Client: The target is a heavy metal-associated domain from Helianthus annuus: MLQKKIVINIQTNCEKCRTEAMKAAAKALGVNSVEVQGEDKKRMVVIGEGVDAAALTKLVRKKIKNASLEMVQQL

My starting antibody Fv is: VH: QVQLQQSDAELVKPGASVKISCKASGYTSTGYFMHWAKQKPEQGLEWIGYINLFIGLAKYNEKFKGKATLTADKSSSTAYMQLNSLTSEDSAVYFCKRSGQKHWGQGTTLTVSS VL: DIQMTQSPASLSVSVGETVTITCRASENIGNYLAWYQQKQGKSPQLLVYAASNLADGVPSRFSGSGSGTQYSLKINSLQSEDFGSYYCQHTYGSSRTFGGGTRLEIK

Predicted structure:
């Protein structure tokens, strides 16, 4: 299996901004799963095949300027 | 292993509506996309659309806009497809499939008969 | 919309033969292509994802290949359990168009 887990830190209290960031991530090539985790909802977790983590992070930054790549894990 | 259980077969009259369910069990993350497909007897597969259970974001094949409505219940890990204004052209087996998974739901047969 | 043209529509072959099924996409789909097998009366099952990766438990006699707009599924040394229908599907972007299918029958 060639799936990766990508965690992007999204430091925002704006629920609309968080939703738009998830919608943007959902459109990236190879994405199979998008959700937000953590009690503070500041970690976006993306699972997919052949997903470019840097490109994904840039897409998310268009919606949440301070978004940063936290982790990439081969599954 | 995630298992997809679809609701039972339906026999309905033209003009009615029906709501088909697809429940995910096992390891249940709601971040995945649930896709729906149609297959008329002895015919190929048609993609209807998807819904992301966590976001509630749905996207449709243009052919099925107005015919199908996709919704989800995140707390029960269940996706729904409602089909409106049924005609004999809607008689088919309908399948759900979760992104990144090998197996599909078992299918729900819809028969629209006068 | 991305159109998927699958050929042949049907094929009559004997056990032990080698079969190739093809799909052409109307635009470059970047290897975001899946192949499914469907036995009569059953749900489809994933064979190949991302053009060339076998799904878990799929026999090595199946292989996927291709790039850009042209993709193939090859079945070496056909077994009796391989008869049924086969579908390609692009997984590029947010739509998921299927090819028209290939019915593989015993000669």
């Amino acid at each position: 299996m060639l799936q990766k887990k990508i965690v992007i830190n999204i430091q925002t209290n704006c629920e609309k901004c968080r939703t738009e960031a998830m919608k943007a991530a959902a459109k990236a090539l190879g994405v199979n799963s998008v959700e937000v985790q953590g009690e503070d909802k500041k970690r976006m977790v993306v699972i997919g095949e052949g997903v470019d983590a840097a490109a994904l992070t840039k897409l998310v930054r268009k919606k949440i300027k301070n978004a940063s790549l936290e982790m990439v894990q081969q599954l | 292993q995630v298992q997809l259980q679809q609701s039972d077969a339906e026999l309905v009259k033209p003009g009615a509506s029906v709501k088909i369910s697809c429940k995910a069990s096992g390891y249940t993350s709601t971040g995945y996309f649930m896709h729906w497909a149609k297959q008329k007897p002895e015919q190929g597969l048609e993609w209807i659309g998807y819904i992301n259970l966590f976001i509630g974001l749905a996207k449709y094949n243009e052919k099925f806009k107005g015919k199908a409505t996709l919704t989800a219940d995140k707390s029960s890990s269940t996706a729904y497809m409602q089909l409106n204004s049924l005609t004999s052209e809607d008689s088919a087996v309908y399948f759900c499939k979760r992104s990144g998974q090998k197996h599909w739901g078992q299918g729900t047969t819809l028969t629209v008969s006068s | 919309d991305i159109q998927m043209t699958q050929s042949p529509a049907s094929l009559s072959v004997s056990v032990g033969e080698t079969v190739t099924i093809t799909c052409r996409a109307s635009e470059n789909i970047g290897n975001y292509l899946a192949w499914y097998q469907q036995k009569q009366g059953k749900s489809p099952q994933l064979l190949v994802y991302a053009a060339s990766n076998l799904a878990d438990g799929v026999p090595s006699r199946f292989s996927g290949s291709g790039s850009g707009t042209q993709y193939s599924l090859k079945i070496n040394s056909l077994q009796s359990e391989d008869f049924g229908s086969y579908y390609c599907q692009h997984t590029y972007g947010s739509s998921r168009t299927f090819g028209g299918g290939t019915r593989l029958e015993i000669k």

Where do they meet?

Consultant: VH covers the target's helix around Met22 and the strand from Asn32 to Val36. VL meets its loops at Met1, Leu2, Leu29, Gly30 and Glu49. Numbering is sequential along each chain. All structures and binding effects here are predicted from models, not measured.

Client: In the first round, how do VH S29L and VL Y92I affect the bound state?

Consultant: It is predicted to be greatly destabilised. VH Ser29 hydrogen-bonds to target Glu35, which leucine's side chain cannot do, and VL Tyr92 rests on target Leu29. The variant has no reliable pose, and neither mutation can be singled out.

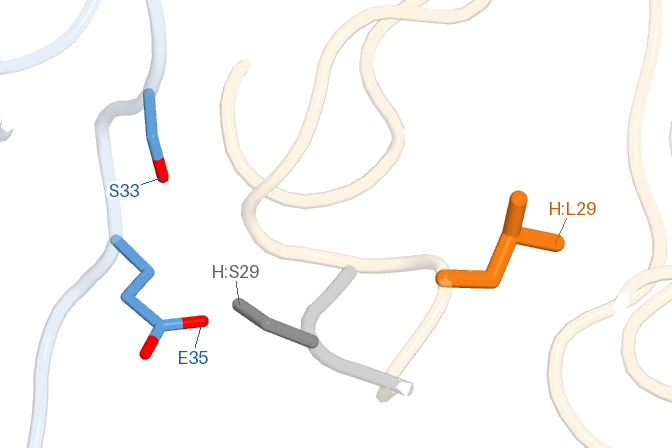
VH S29L overlaid on the earlier pose near target Ser33 and Glu35, with the old side chain gray, the new orange and target residues blue. Only one of the repeated predictions is pictured each time, with dashes for its possible hydrogen bonds; only those that persist from model to model count as bonds in the text.

Client: Is VH S99A better, worse or the same?

Consultant: Better, by prediction, so it becomes the best design so far. Both residues sit against target Asn32 from CDR-H3, suggesting that this spot needs no hydroxyl.

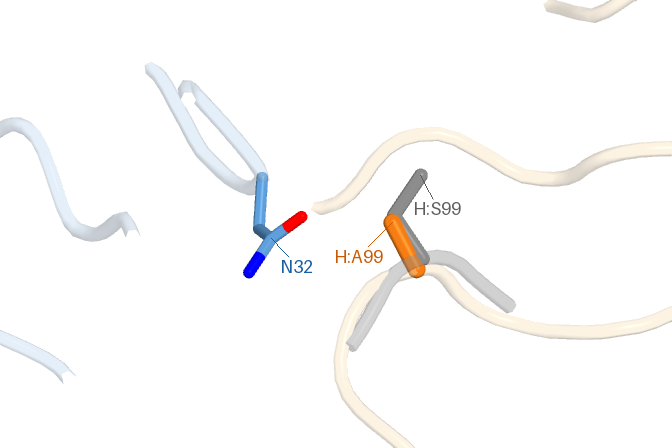
VH S99A beside target Asn32.

Client: Do VH A99Q and VL Y49K leave affinity intact?

Consultant: No, predicted affinity drops sharply. VH Gln99 adds hydrogen bonds to target Asn32 and the Val31 backbone. VL Lys49 trades tyrosine's contacts with target Met1 and Leu2 for a salt bridge to Glu49. But the pose shifts, and VH Tyr32 loses its backbone bond to target Ser33. The new polar links apparently cannot make up for that.

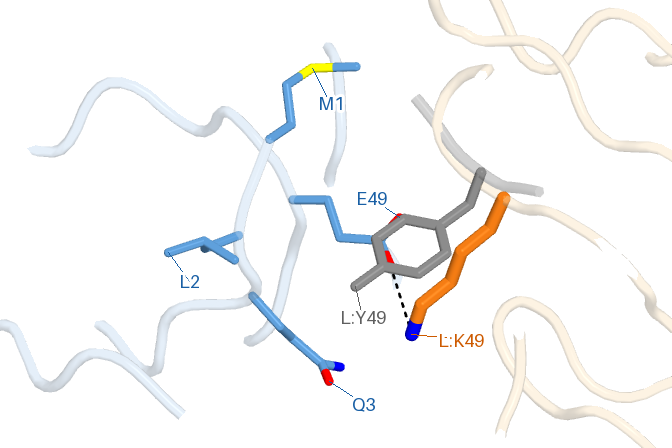
VL Y49K near target Met1, Leu2 and Glu49.

Client: Explain what VL S94E does to binding.

Consultant: It leaves predicted binding about unchanged and is not kept. The CDR-L3 serine has no lasting contact; glutamate reaches target Lys27, but forms no salt bridge.

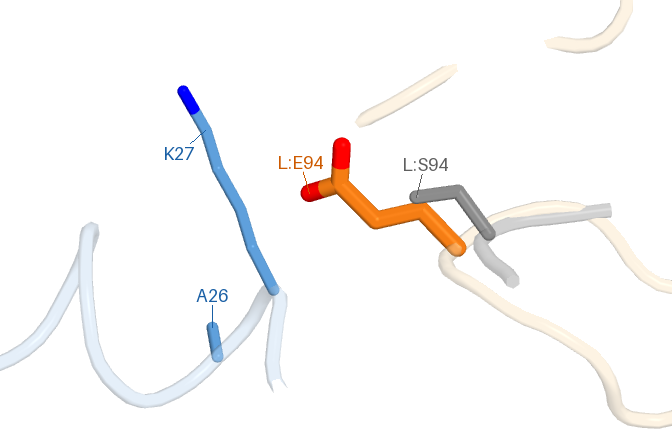
VL S94E near target Ala26 and Lys27.

Client: What does VL Y92I alone do to the bound state?

Consultant: It destabilises it in the model. Isoleucine still touches target Leu29, but perhaps covers it less well than a broad ring. Elsewhere, VL Tyr49 loses its hydrogen bond to the target's Leu2 backbone.

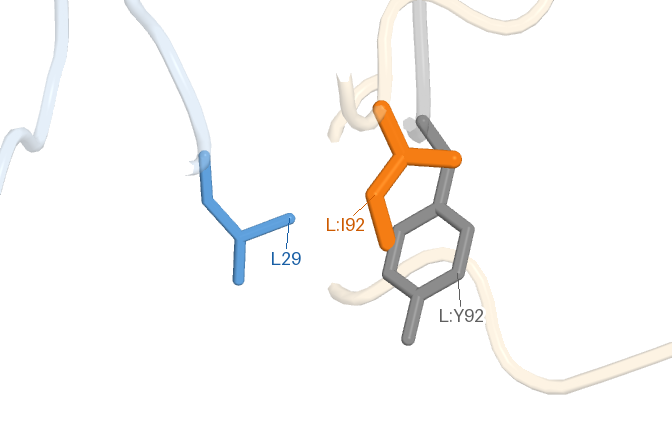
VL Y92I beside target Leu29.

Client: How does VH F33W with VL Y49F compare with the best design so far?

Consultant: Far worse, the prediction says, with no dependable pose. VH Phe33 lies against target Ala26, Val31 and Asn32, where tryptophan may be too bulky. VL Phe49 also lacks the hydroxyl for bonding to target Leu2, so either could be responsible.

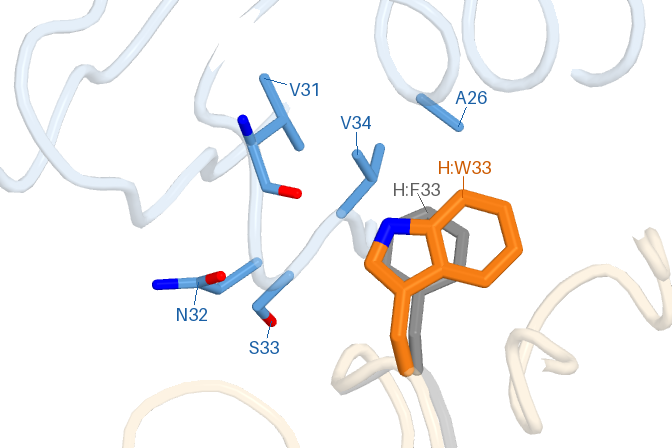
VH F33W among target Ala26 and Val31 to Val34.

Client: Does affinity survive VH L57I and VL N53Q?

Consultant: No, it is expected to drop. VH Ile57 meets target Lys23 just as leucine does, while VL Gln53 gives up only a glancing touch on target Leu2. These contacts do not explain the loss.

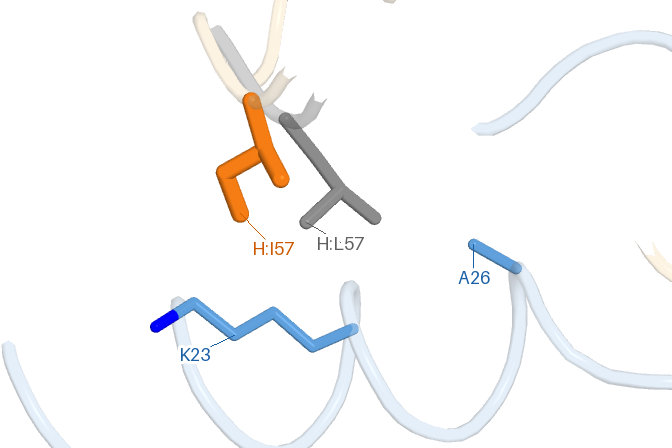
VH L57I near target Lys23 and Ala26.

Client: What do VH I55F and VH A58I do to binding?

Consultant: They enhance predicted binding, and both carry forward. In CDR-H2, Phe55 meets the same target residues as isoleucine, Met22, Lys23 and Val34, but its ring may fill that greasy space between helix and strand more fully. VH Phe33 also gains contact with target Ser33. Neither residue at VH 58 steadily touches the target.

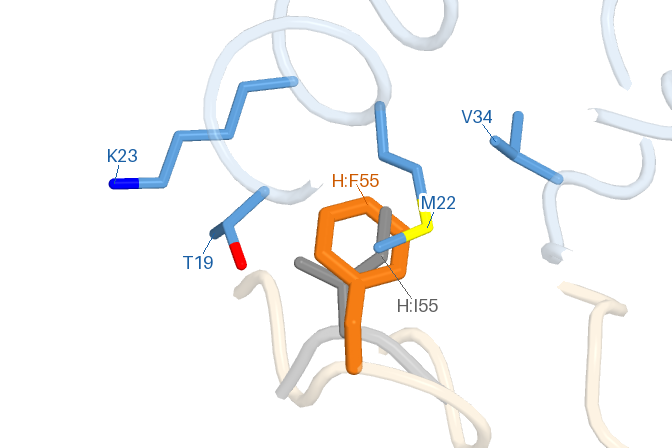
VH I55F near target Met22, Lys23 and Val34.

Client: How does the bound state respond to VH F55I, keeping VH Ile58?

Consultant: It is strongly destabilised in the model. Isoleucine now holds only target Met22, while VH Phe33 loses target Ser33 and Val34. This points to the Phe55 ring as the source of the previous gain.

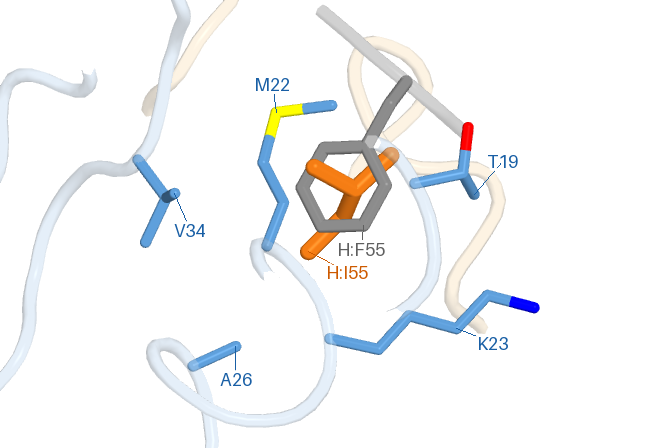
VH F55I near target Met22, Lys23 and Val34.

Client: Is VL Y49F with VL Y92T better, worse or the same?

Consultant: Worse, as computed. VL Phe49 still meets target Glu49 but loses Leu2, hydrogen bond included. The shorter VL Thr92 lets go of target Leu29. Either loss could matter.

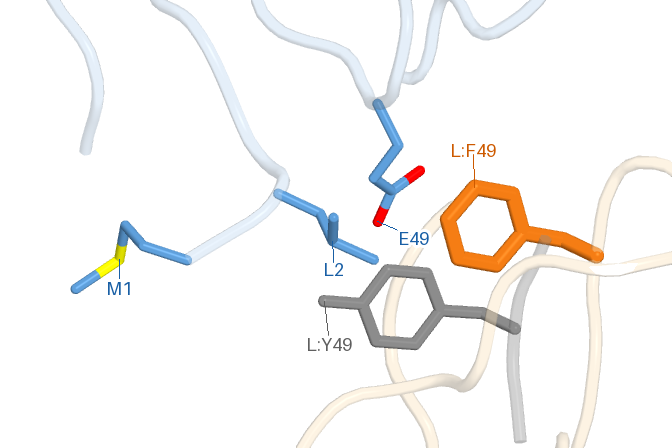
VL Y49F near target Leu2 and Glu49.

Client: Does VH Y32Q leave affinity intact?

Consultant: No, predicted affinity falls steeply. This CDR-H1 tyrosine lies across target Asn32, Ser33 and Ile47, with a backbone hydrogen bond to Ser33. Glutamine only grazes Asn32 and Ser33, so a flat ring seems to suit this strand surface better than a flexible chain.

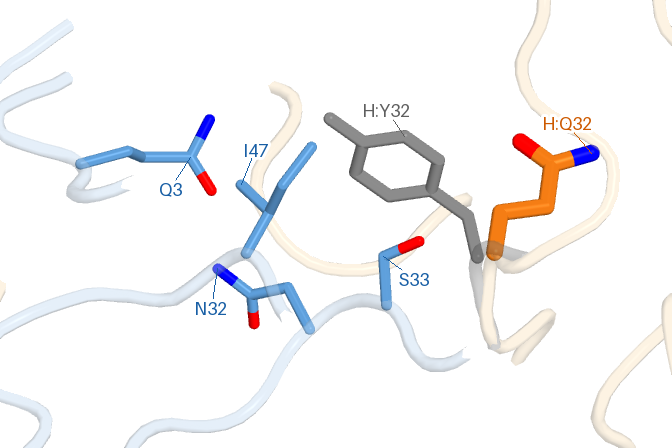
VH Y32Q near target Asn32, Ser33 and Ile47.

Client: Explain the effect of VL G93S.

Consultant: Modelled binding is essentially unchanged, so glycine stays. Serine loses a faint touch on target Leu29. VH Gly100 gains a backbone bond to target Gln3 while VL Tyr49 loses contact with target Glu49, perhaps cancelling out.

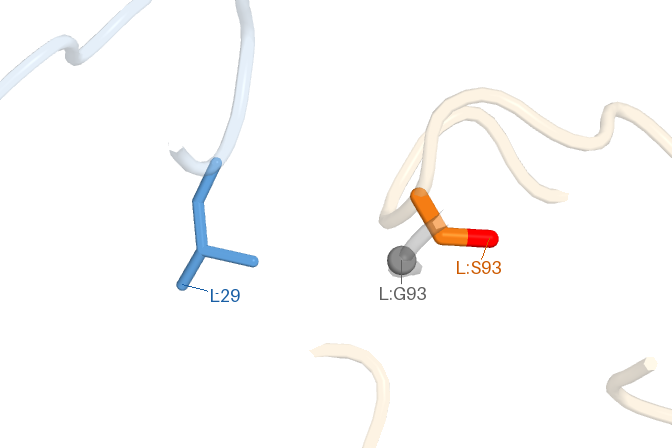
VL G93S near target Leu29.

Client: How would you characterise the impact of VL Y49S on the bound state?

Consultant: It is predicted to be stabilised, and this becomes the best design so far. The framework serine gives up tyrosine's hold on target Leu2 but hydrogen-bonds to target Glu49. VL Asn53 now bonds to that glutamate too, and VL Ala50 settles against it. Removing the ring probably lets small polar groups gather around the carboxylate.

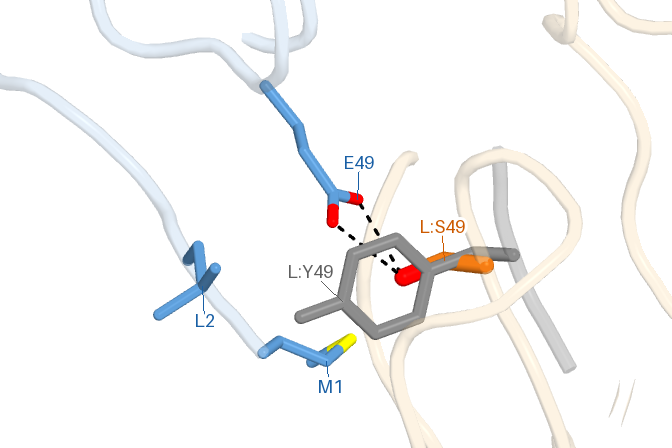
VL Y49S near target Leu2 and Glu49.

Client: Where does VH Y32K with VL N53I stand?

Consultant: It is predicted to be much worse. VH Lys32 keeps the backbone bond to target Ser33 but none of the ring's packing. VL Ile53 still touches target Leu2 but cannot hydrogen-bond to Glu49, which VL Ala50 also loses. A regained bond from VH Ser29 to target Glu35 evidently does not compensate.

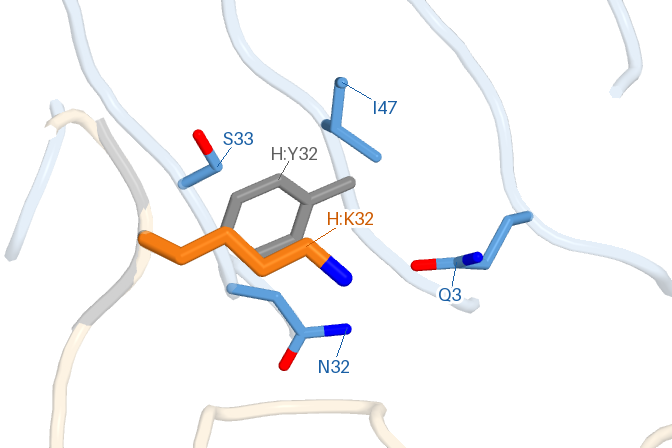
VH Y32K near target Asn32, Ser33 and Ile47.

Client: Is affinity preserved with VH Y32Q and VH G100F?

Consultant: No, computed affinity drops heavily, and no trustworthy pose emerges. The tyrosine ring is gone again, and phenylalanine may crowd a spot where glycine just brushes target Met1, Gln3 and Asn32. Y32Q is already costly alone, so the share of G100F is unclear.

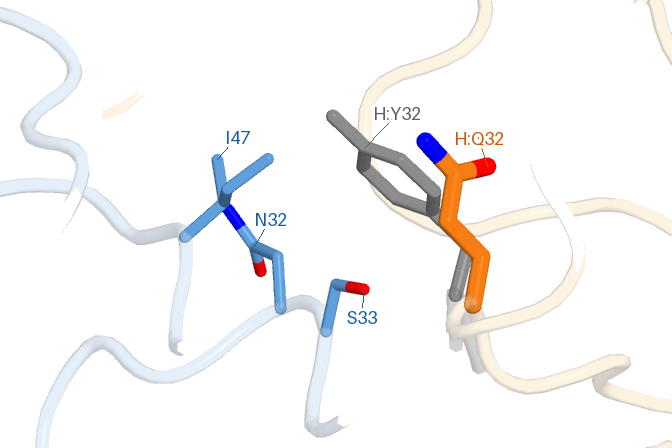
VH Y32Q beside target Asn32, Ser33 and Ile47.

Client: What does VH F54M do to binding?

Consultant: It severely impairs predicted binding. The CDR-H2 phenylalanine spans target Met22, Glu35 and Val36, whereas methionine misses Val36. A greasy side chain is apparently not enough without the ring's breadth and rigidity.

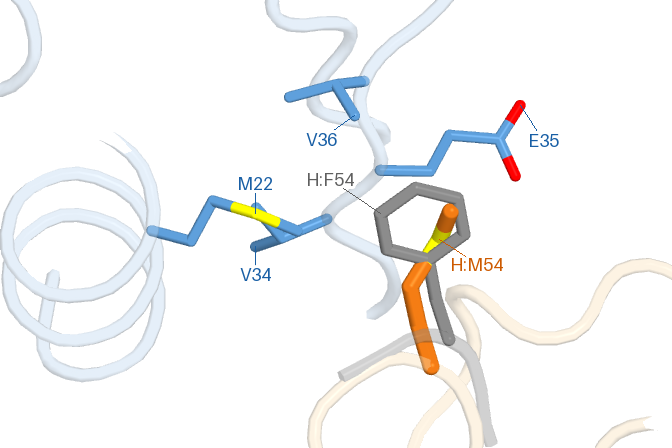
VH F54M near target Met22, Glu35 and Val36.

Client: And how does VH F55Y affect the bound state?

Consultant: It is greatly destabilised in the model. Tyrosine keeps target Met22 but loses Lys23 and Val34, although VH Ser29 regains its bond to target Glu35. The added hydroxyl probably stops the ring from seating in this largely nonpolar space.

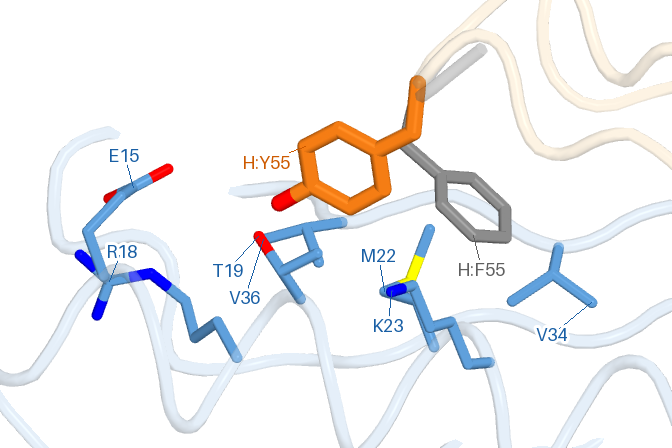
VH F55Y near target Met22, Lys23 and Val34.

Client: Which design is best overall?

Consultant: The one with VH S99A, I55F and A58I plus VL Y49S. It is predicted to bind far better than the start, with a confidently modelled interface: VH: QVQLQQSDAELVKPGASVKISCKASGYTSTGYFMHWAKQKPEQGLEWIGYINLFFGLIKYNEKFKGKATLTADKSSSTAYMQLNSLTSEDSAVYFCKRAGQKHWGQGTTLTVSS VL: DIQMTQSPASLSVSVGETVTITCRASENIGNYLAWYQQKQGKSPQLLVSAASNLADGVPSRFSGSGSGTQYSLKINSLQSEDFGSYYCQHTYGSSRTFGGGTRLEIK

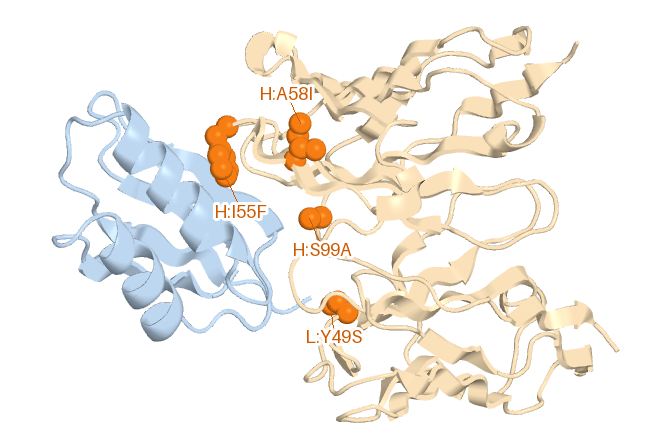
The final complex, with the target pale blue, the binder pale orange and side chains that differ from the start as orange spheres.

Client: So what does this target want from a binder?

Consultant: The predictions favor aromatic rings along its strand and helix: VH Tyr32 over target Asn32, Ser33 and Ile47, and VH Phe54 and Phe55 around target Met22, reaching Val36 and Val34 respectively. VH Phe33 packs alongside, and the backbone of VH 31 to 33 hydrogen-bonds to the strand.

They also favor a small alanine at VH 99 against target Asn32, VL Tyr92 on target Leu29, and small hydrogen-bond donors, VL Ser49 and Asn53, around target Glu49.

Avoid replacing the VH 32, 54 or 55 rings with flexible or branched chains, or adding a hydroxyl at VH 55. Extra bulk at VH 33, 99 or 100 is suspect, though it appears only in paired mutations. The changes at VL 93 and 94 offer no predicted gain, and an added salt bridge is no guarantee of one when the pose moves.